A tryptophan presented on a helix is the landmark of this site on a bacterial DUF433 domain-containing protein. The binder is a nanobody that lies across the helical surface while its framework meets an extended loop of the target. All structures and outcomes here are computed predictions, with no affinity measurements behind them.

Target: MGDWQYLVERPHPWRRQLYIKGRKLLASTVWQDMVVNQMSLEEAAENWNLPLAAVEEAIRYCESHQELLKLEAEEERYRLQEQGVSLEPKTTH

Starting nanobody: EVQLLESGGGEVQPGGSLRLSCAASGFIISYSNMSWYRQAPGKQREWVSTILSDGSTRYAESVKGRFTISRDNAKNTLYLQMSSLRAEDTAVYYCAKVLVLWTPGGPQPGAPAYWGQGTLVTVKP

Folding the sequences together gives this model.
């Protein structure tokens, strides 16, 4: 919706979140690896071979679109199960 | 571009061992959560094992004690060491990069976002 230099919409039947421009890589993939695995900006840029500015933009986008990202992650999991993939069970503690 | 290339499948007698490899490119596996899945003929593709970026591991009950997931970060390669193989282990084995949903309570097991093409393991009767 806003002006993103490194993020773009891509056509998709149900996914609405943005991708890294020129790649089939979701901004949320970059952000999620960073947050979950405690990567620095430099490590994330190295991991994906992206400019630091692109990583920074992916972070800003994801932090401002958390509800969309949560819904689409749940949709992804549901559709894999509908396709007959028996996923790793959720961890309980 | 993410690519995952499995190898090491083959034919083995019951009780035998095999080591599967998955060469990754387009990302660094030590920053990632990686899984093995398998699909027997006529069955669903099912989760086998996961290694998290911190090195911790998880296994499906059907393979615990027989299979070991590991990685070589210098080679950007994931492994599955299989031992005490049984007929029911016959399947195509797939390497996967998984996304983990972050929550305030911590990460949850994710779903495969990228798959390899698979390598066939056949355990002969």
């Amino acid at each position: 919706m806003g002006d993103w230099q490194y993020l773009v919409e891509r056509p998709h039947p149900w996914r609405r979140q943005l991708y890294i421009k020129g790649r089939k890589l979701l901004a949320s993939t970059v952000w999620q690896d960073m947050v979950v695995n405690q990567m620095s900006l430099e490590e994330a840029a190295e991991n994906w071979n992206l400019p630091l500015a692109a990583v920074e933009e992916a972070i800003r986008y994801c932090e401002s679109h958390q509800e969309l990202l949560k819904l689409e992650a749940e949709e992804e999991r549901y559709r894999l199960q509908e396709q007959g993939v028996s996923l790793e069970p959720k961890t309980t503690h | 571009e993410v690519q995952l290339l499995e190898s090491g499948g083959g034919e083995v007698q019951p009780g035998g061992s095999l080591r599967l490899s998955c060469a990754a490119s387009g990302f660094i596996i030590s920053y990632s959560n990686m899984s093995w899945y398998r699909q027997a003929p006529g069955k669903q593709r099912e989760w086998v094992s996961t290694i998290l970026s911190d090195g911790s591991t998880r296994y499906a009950e059907s393979v615990k004690g027989r299979f070991t997931i590991s990685r070589d970060n210098a080679k950007n390669t994931l492994y599955l060491q299989m031992s005490s193989l049984r007929a029911e282990d016959t399947a195509v084995y797939y390497c996967a990069k998984v996304l983990v949903l972050w929550t305030p309570g911590g990460p949850q097991p994710g779903a495969p976002a990228y798959w390899g093409q698979g390598t066939l393991v056949t355990v002969k009767p």

Residues are numbered sequentially along each chain, not by an antibody scheme. Every swap is made in the binder, on the best design so far, called the incumbent.

## Trial 1: Phe27Asn/Ser35Asn

Both swaps fall in CDR1, where Phe27 rests against the landmark, target Trp48, and Ser35 only grazes target Glu88. The variant is a poorer predicted binder and is set aside. It has no reliable pose. Lost aromatic packing is a plausible cause, but the swaps cannot be judged separately.

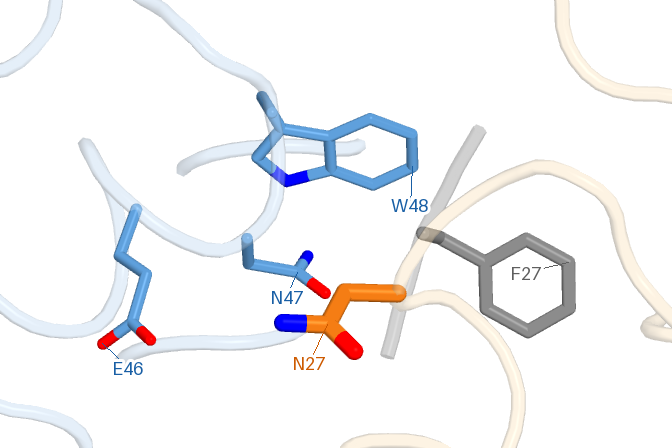
Phe27Asn laid onto the earlier pose, with the old side chain gray, the new one orange, and target Glu46, Asn47 and Trp48 blue. In every panel, a dashed line is a polar contact in that particular model; the text follows the consensus of the predictions, so the two can differ.

## Trial 2: Ile28Thr

Ile28 in CDR1 lies against target Asn47 and hydrogen-bonds to it through the backbone. With threonine, predicted binding is much stronger, and the variant becomes the incumbent. Thr28 keeps the backbone bond and adds one from its side chain, while binder Glu1 gains a bond to the backbone of target Lys24. A hydroxyl probably suits the asparagine's amide better than a hydrocarbon does.

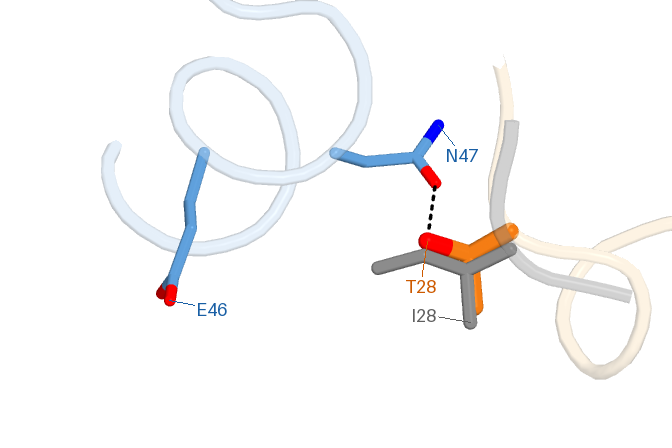
Ile28Thr beside target Glu46 and Asn47.

## Trial 3: Tyr31Glu

Tyr31 in CDR1 nestles among target Asn37, Met39 and Asn47, its backbone bonded to Asn37. Glutamate is predicted to destabilize the complex severely, so tyrosine stays. No dependable pose emerges. A flexible, charged side chain is probably a poor substitute for the ring's broad packing surface.

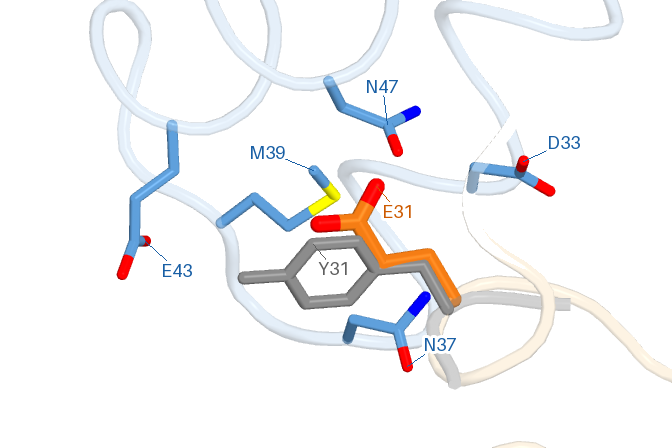
Tyr31Glu laid onto the earlier pose, among target Asp33, Asn37, Met39, Glu43 and Asn47.

## Trial 4: Tyr31Gly/Arg58Tyr

This pair removes the Tyr31 side chain and replaces CDR2's Arg58, which forms a salt bridge with target Glu88. The predicted effect is strongly negative, and the incumbent stands. The binder cannot be placed with confidence. Losing the ring, the charge pair or both could be responsible.

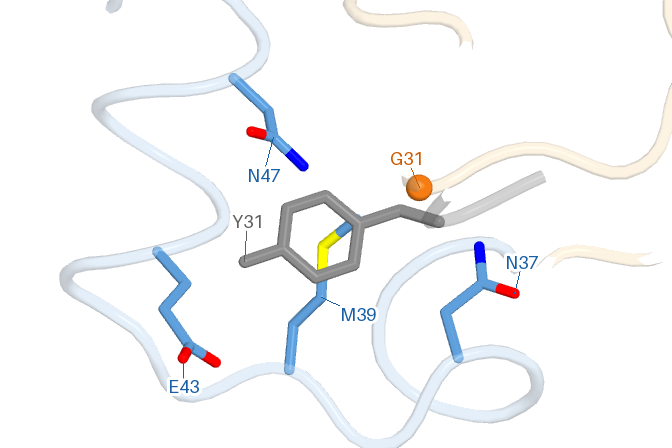
Tyr31Gly with target Asn37, Met39, Glu43 and Asn47.

## Trial 5: Ser32Asn

Ser32 in CDR1 makes only glancing contact with target Asp33. Predicted binding is much weaker with asparagine, and serine is retained. There is no trustworthy pose to explain so large a loss, though the position may have room only for a small residue.

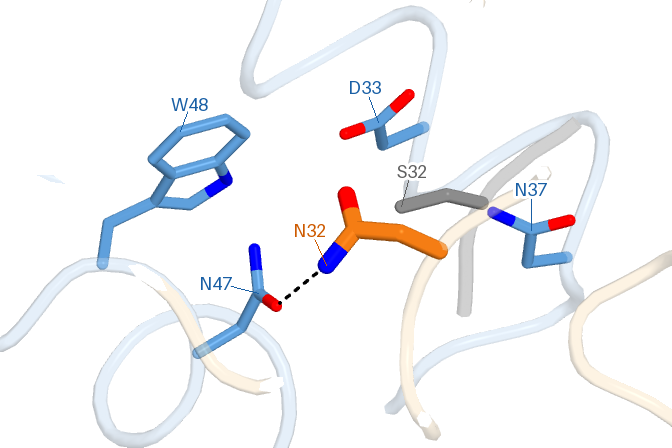
Ser32Asn near target Asp33, Asn37, Asn47 and Trp48.

## Trial 6: Ala113Ile

Ala113 in CDR3 has no consistent contact with the target. Isoleucine leaves predicted binding about the same and is not adopted. It reaches target Thr29, and binder Pro112 now meets target Leu80, but the added contact brings no evident benefit.

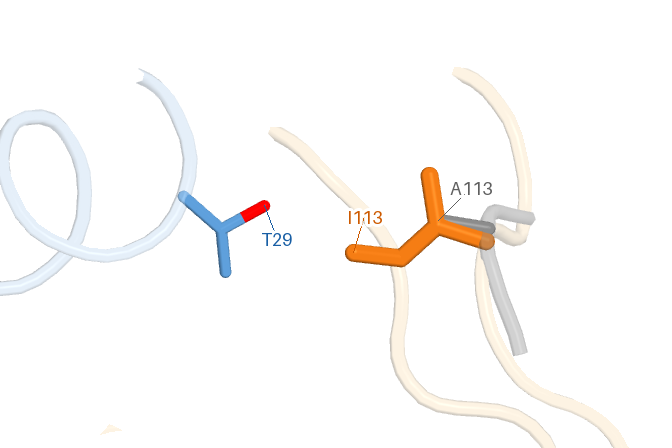
Ala113Ile beside target Thr29.

## Trial 7: Tyr114Phe

Tyr114 in CDR3 brushes target Lys24, Leu25, Leu26 and Thr29. Removing its hydroxyl gives a better predicted binder and a new incumbent. Phe114 lightly touches just Lys24 and Leu25, and the bond from binder Glu1 to target Lys24 disappears. These contacts do not explain the gain; perhaps the hydroxyl was partly shielded from water without a good partner.

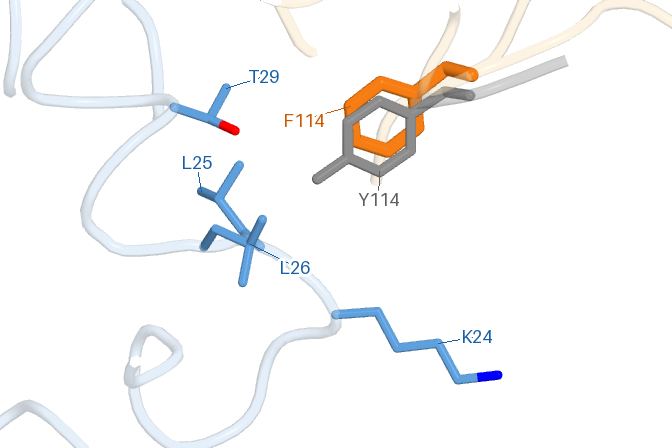
Tyr114Phe with target Lys24, Leu25, Leu26 and Thr29.

## Trial 8: Ala113Ile beside Phe114

Ala113, still without a steady target contact, is again swapped for isoleucine. This time predicted binding is much weaker, and alanine stays. Ile113 meets target Thr29 as before, but binder Trp102 loses its packing against target Trp31. The swap's effect appears to depend on its neighbor, possibly through the shape of CDR3.

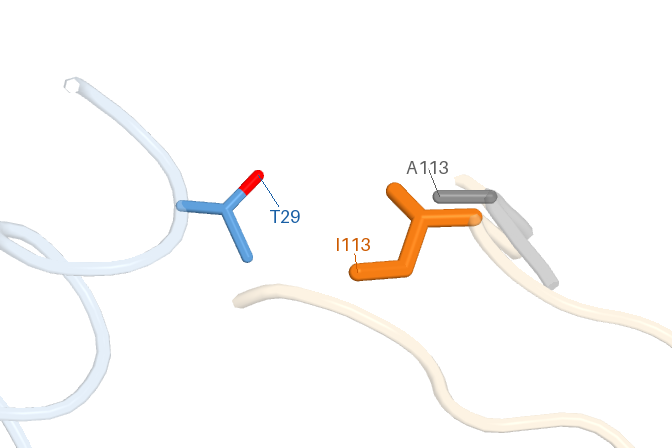
Ala113Ile and target Thr29.

## Trial 9: Tyr31Glu/Lys97Met

Tyr31 lies against target Asn37 and Met39, while Lys97 in CDR3 forms a salt bridge with target Asp33 and leans on target Trp48. The double swap is a far poorer predicted binder and is dropped. Its pose is uncertain. Tyr31Glu alone was already very damaging, so little can be inferred about Lys97Met.

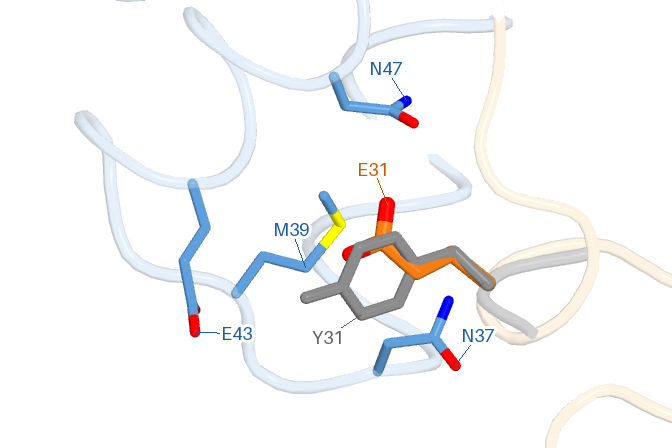
Tyr31Glu overlaid on the earlier pose, with target Asn37, Met39, Glu43 and Asn47.

## Trial 10: Val100Ala

Val100 in CDR3 hydrogen-bonds through its backbone to target Gln32. The predicted effect of alanine is roughly neutral, and the incumbent keeps valine. The backbone bond survives, which may explain the tolerance. Binder Trp102 again parts from target Trp31, so that loss alone is unlikely to account for trial 8.

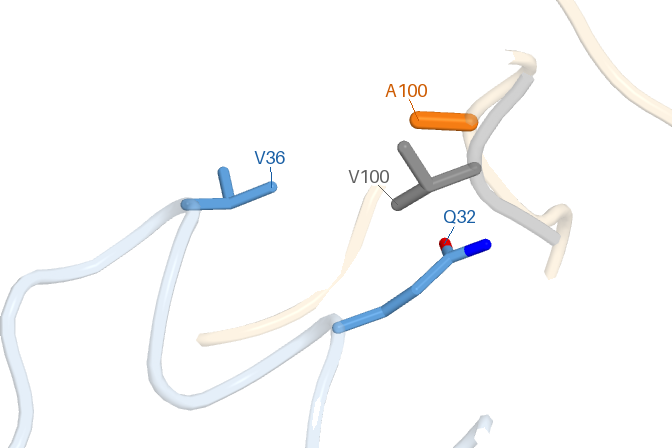
Val100Ala beside target Gln32 and Val36.

## Trial 11: Tyr31Gly/Gln108Arg

Removal of the Tyr31 ring is now paired with a swap at CDR3's Gln108, which touches target Lys90 and hydrogen-bonds to target Thr91. The pair is predicted to destabilize the complex greatly and is not kept. No convincing pose results. Arginine might be repelled by Lys90, but the missing tyrosine is the feature shared with trials 3, 4 and 9.

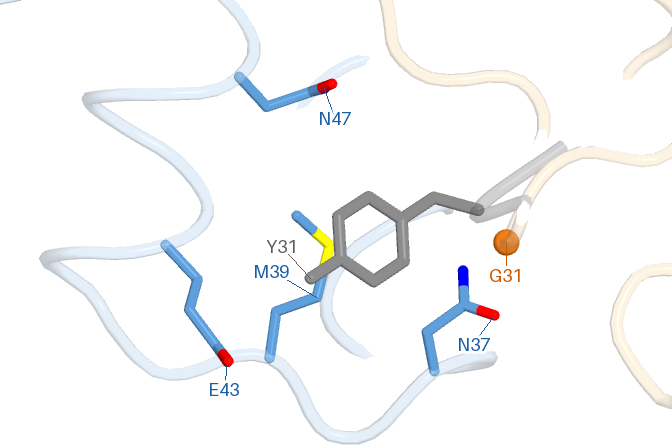
Tyr31Gly laid onto the earlier pose, near target Asn37, Met39, Glu43 and Asn47.

## Trial 12: Asn33Tyr/Leu99His

Asn33 in CDR1 has no steady partner on the target, and Leu99 in CDR3 only skims target Thr29 and Gln32. Together the swaps are predicted to stabilize the complex, and both enter the incumbent. Tyr33 settles against target Val36, and His99 hydrogen-bonds to target Thr29 and Glu76. Meanwhile binder Leu101 leaves target Glu74, and binder Gln108 loses a bond to target Thr91. Either covering the nonpolar valine or adding polar bonds could supply the gain.

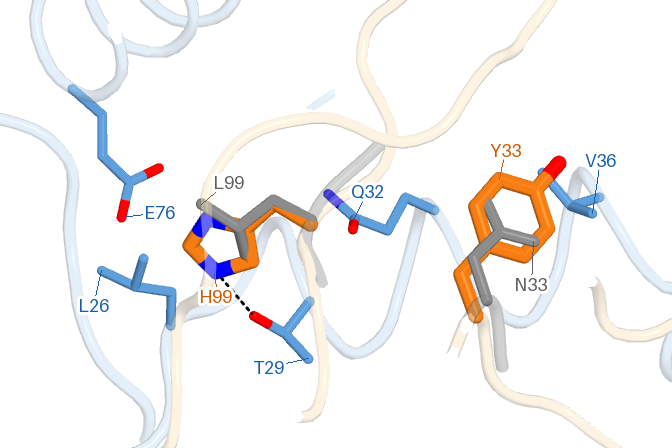
Asn33Tyr/Leu99His with target Leu26, Thr29, Gln32, Val36 and Glu76.

## Trial 13: Thr28His/Lys97Leu

Thr28 hydrogen-bonds to target Asn47, and Lys97 engages target Asp33 and Trp48. Predicted binding hardly changes, so neither swap is carried forward. His28 keeps the backbone bond to Asn47, packs against it and target Glu46, and hydrogen-bonds to the latter. Leu97 gives up the salt bridge and scarcely reaches Trp48. Either the bridge is dispensable or histidine's contacts offset its loss.

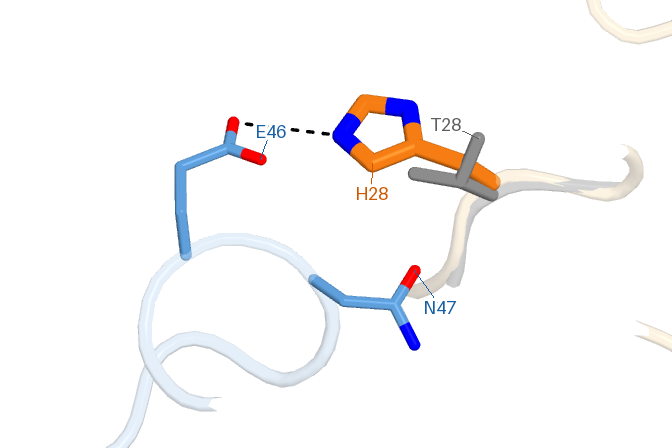
Thr28His beside target Glu46 and Asn47.

## Trial 14: His99Ala

Alanine replaces the imidazole that bonds to target Thr29 and Glu76. The variant is a comparable predicted binder, and the incumbent is unchanged. Ala99 merely grazes target Gln32. The histidine's bonds therefore seem to add little, which points to Tyr33 as the likelier source of the gain in trial 12.

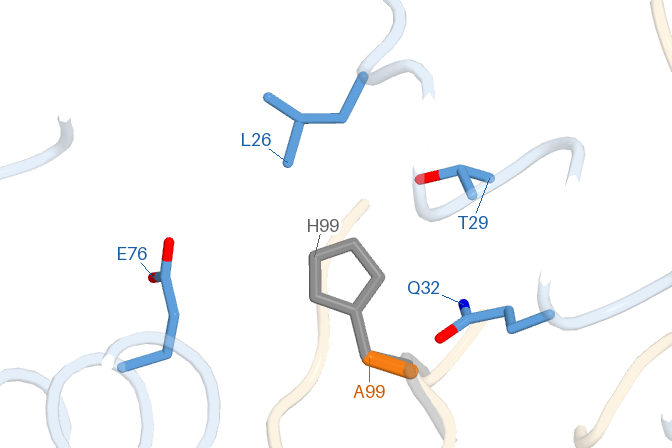
His99Ala with target Leu26, Thr29, Gln32 and Glu76.

## Trial 15: Ser53Asp

Ser53 in CDR2 forms a hydrogen bond with target Asn37. The predicted effect of aspartate is negative, and serine remains. Asp53 still touches Asn37 but does not bond to it, suggesting that serine's small hydroxyl has a geometry the carboxylate cannot match.

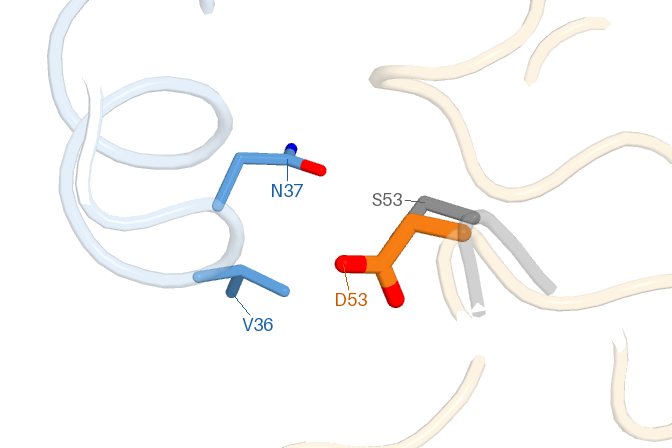
Ser53Asp beside target Val36 and Asn37.

## Trial 16: Ser53Thr/Pro109Arg

Ser53, the partner of target Asn37, changes along with CDR3's Pro109, which rests on target Glu88. Predicted binding is far weaker, and both swaps are discarded. Thr53 touches Asn37 without bonding despite its hydroxyl, and Arg109 hardly reaches Glu88. Among other shifts, binder Thr28 loses its side-chain bond to target Asn47, and binder Tyr31 and Trp47 lose packing against target Asn37 and Leu87, respectively. Threonine's extra methyl or the loss of proline's rigidity may disturb the wider fit.

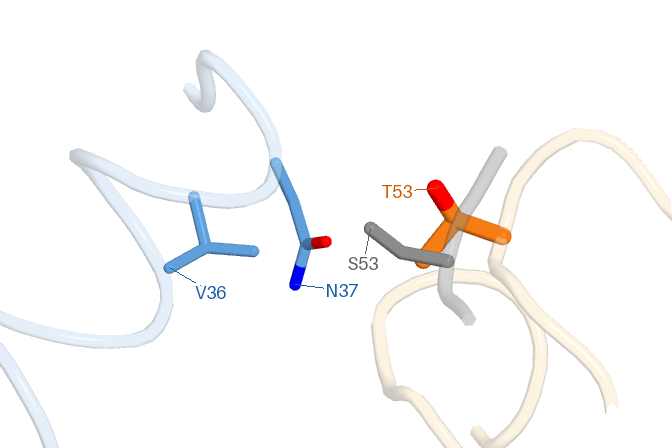
Ser53Thr beside target Val36 and Asn37.

## Trial 17: His99Glu

An acid now replaces the histidine bonded to target Thr29 and Glu76. The swap is predicted neither to stabilize nor to destabilize the complex appreciably, and histidine stays. Glu99 sits near the like charge of Glu76 at no apparent cost, perhaps because water screens the pair. As with alanine, the position looks permissive.

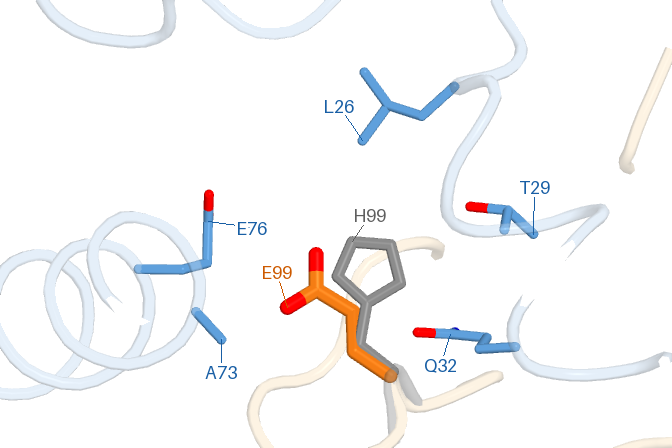
His99Glu among target Leu26, Thr29, Gln32, Ala73 and Glu76.

## Trial 18: Val100Gln/Ala111Asn

In CDR3, Val100 packs against target Gln32 and Val36 and bonds to Gln32 through its backbone, while Ala111 sits against target Glu76 and Arg77. The variant is a much poorer predicted binder and is rejected. Gln100 keeps only the Val36 contact. Asn111 adds hydrogen bonds to target Glu76 and the backbone of target Ala73, while binder His99 trades its bonds for one to target Ser28 and binder Leu101 leaves target Arg77. The larger polar side chains may displace the loop, though neither can be singled out.

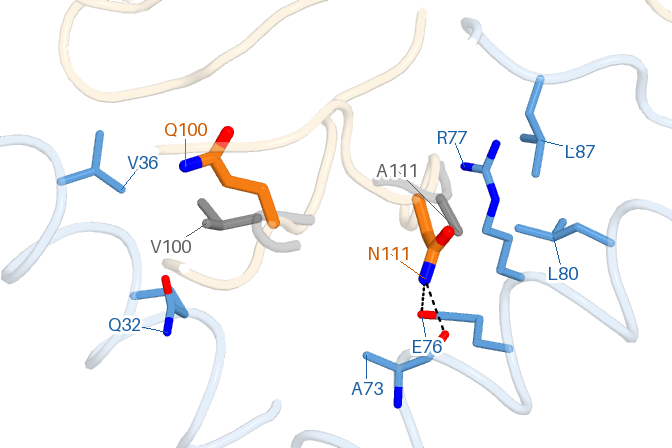
Val100Gln/Ala111Asn with target Gln32, Val36, Ala73, Glu76, Arg77 and Leu80.

## The resulting design

The best design is that of trial 12. It carries Ile28Thr/Asn33Tyr/Leu99His/Tyr114Phe and is a far better predicted binder than the start, with a confidently modelled interface.

Final nanobody: EVQLLESGGGEVQPGGSLRLSCAASGFTISYSYMSWYRQAPGKQREWVSTILSDGSTRYAESVKGRFTISRDNAKNTLYLQMSSLRAEDTAVYYCAKVHVLWTPGGPQPGAPAFWGQGTLVTVKP

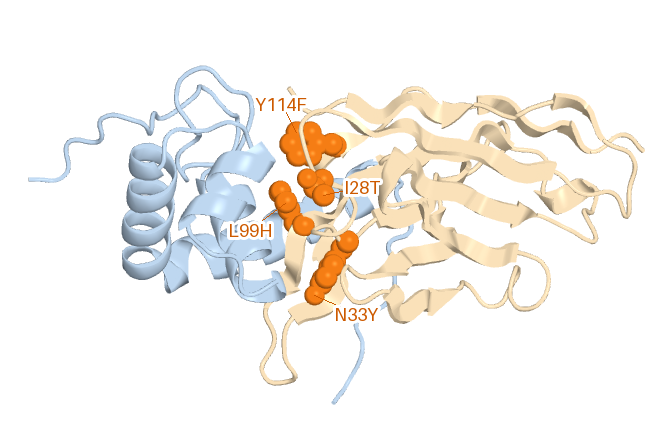
The whole final complex, with the target pale blue, the binder pale orange and the side chains that differ from the start as orange spheres.

The predictions favor aromatic packing and small hydrogen-bonding groups against the target's helices. The clearest case is binder Tyr31, lying on target Asn37, Met39 and Asn47. Less direct evidence supports Phe27 against target Trp48 and Tyr33 against target Val36. Binder position 28 favors a polar residue such as threonine beside target Asn47, positions 32 and 53 favor serine, and position 114 favors phenylalanine over tyrosine. Position 99 accepts histidine, alanine or glutamate. Framework residues Tyr37, Arg45 and Trp47 hold the target's loop from Gly84 to Pro89 in the model, although no trial tests them.

The predictions disfavor removing Tyr31, enlarging Ser32, placing aspartate at 53 or putting isoleucine at 113 beside Phe114. Paired swaps also advise caution in replacing Pro109 or introducing larger polar residues at 100 and 111, even when they bring new hydrogen bonds.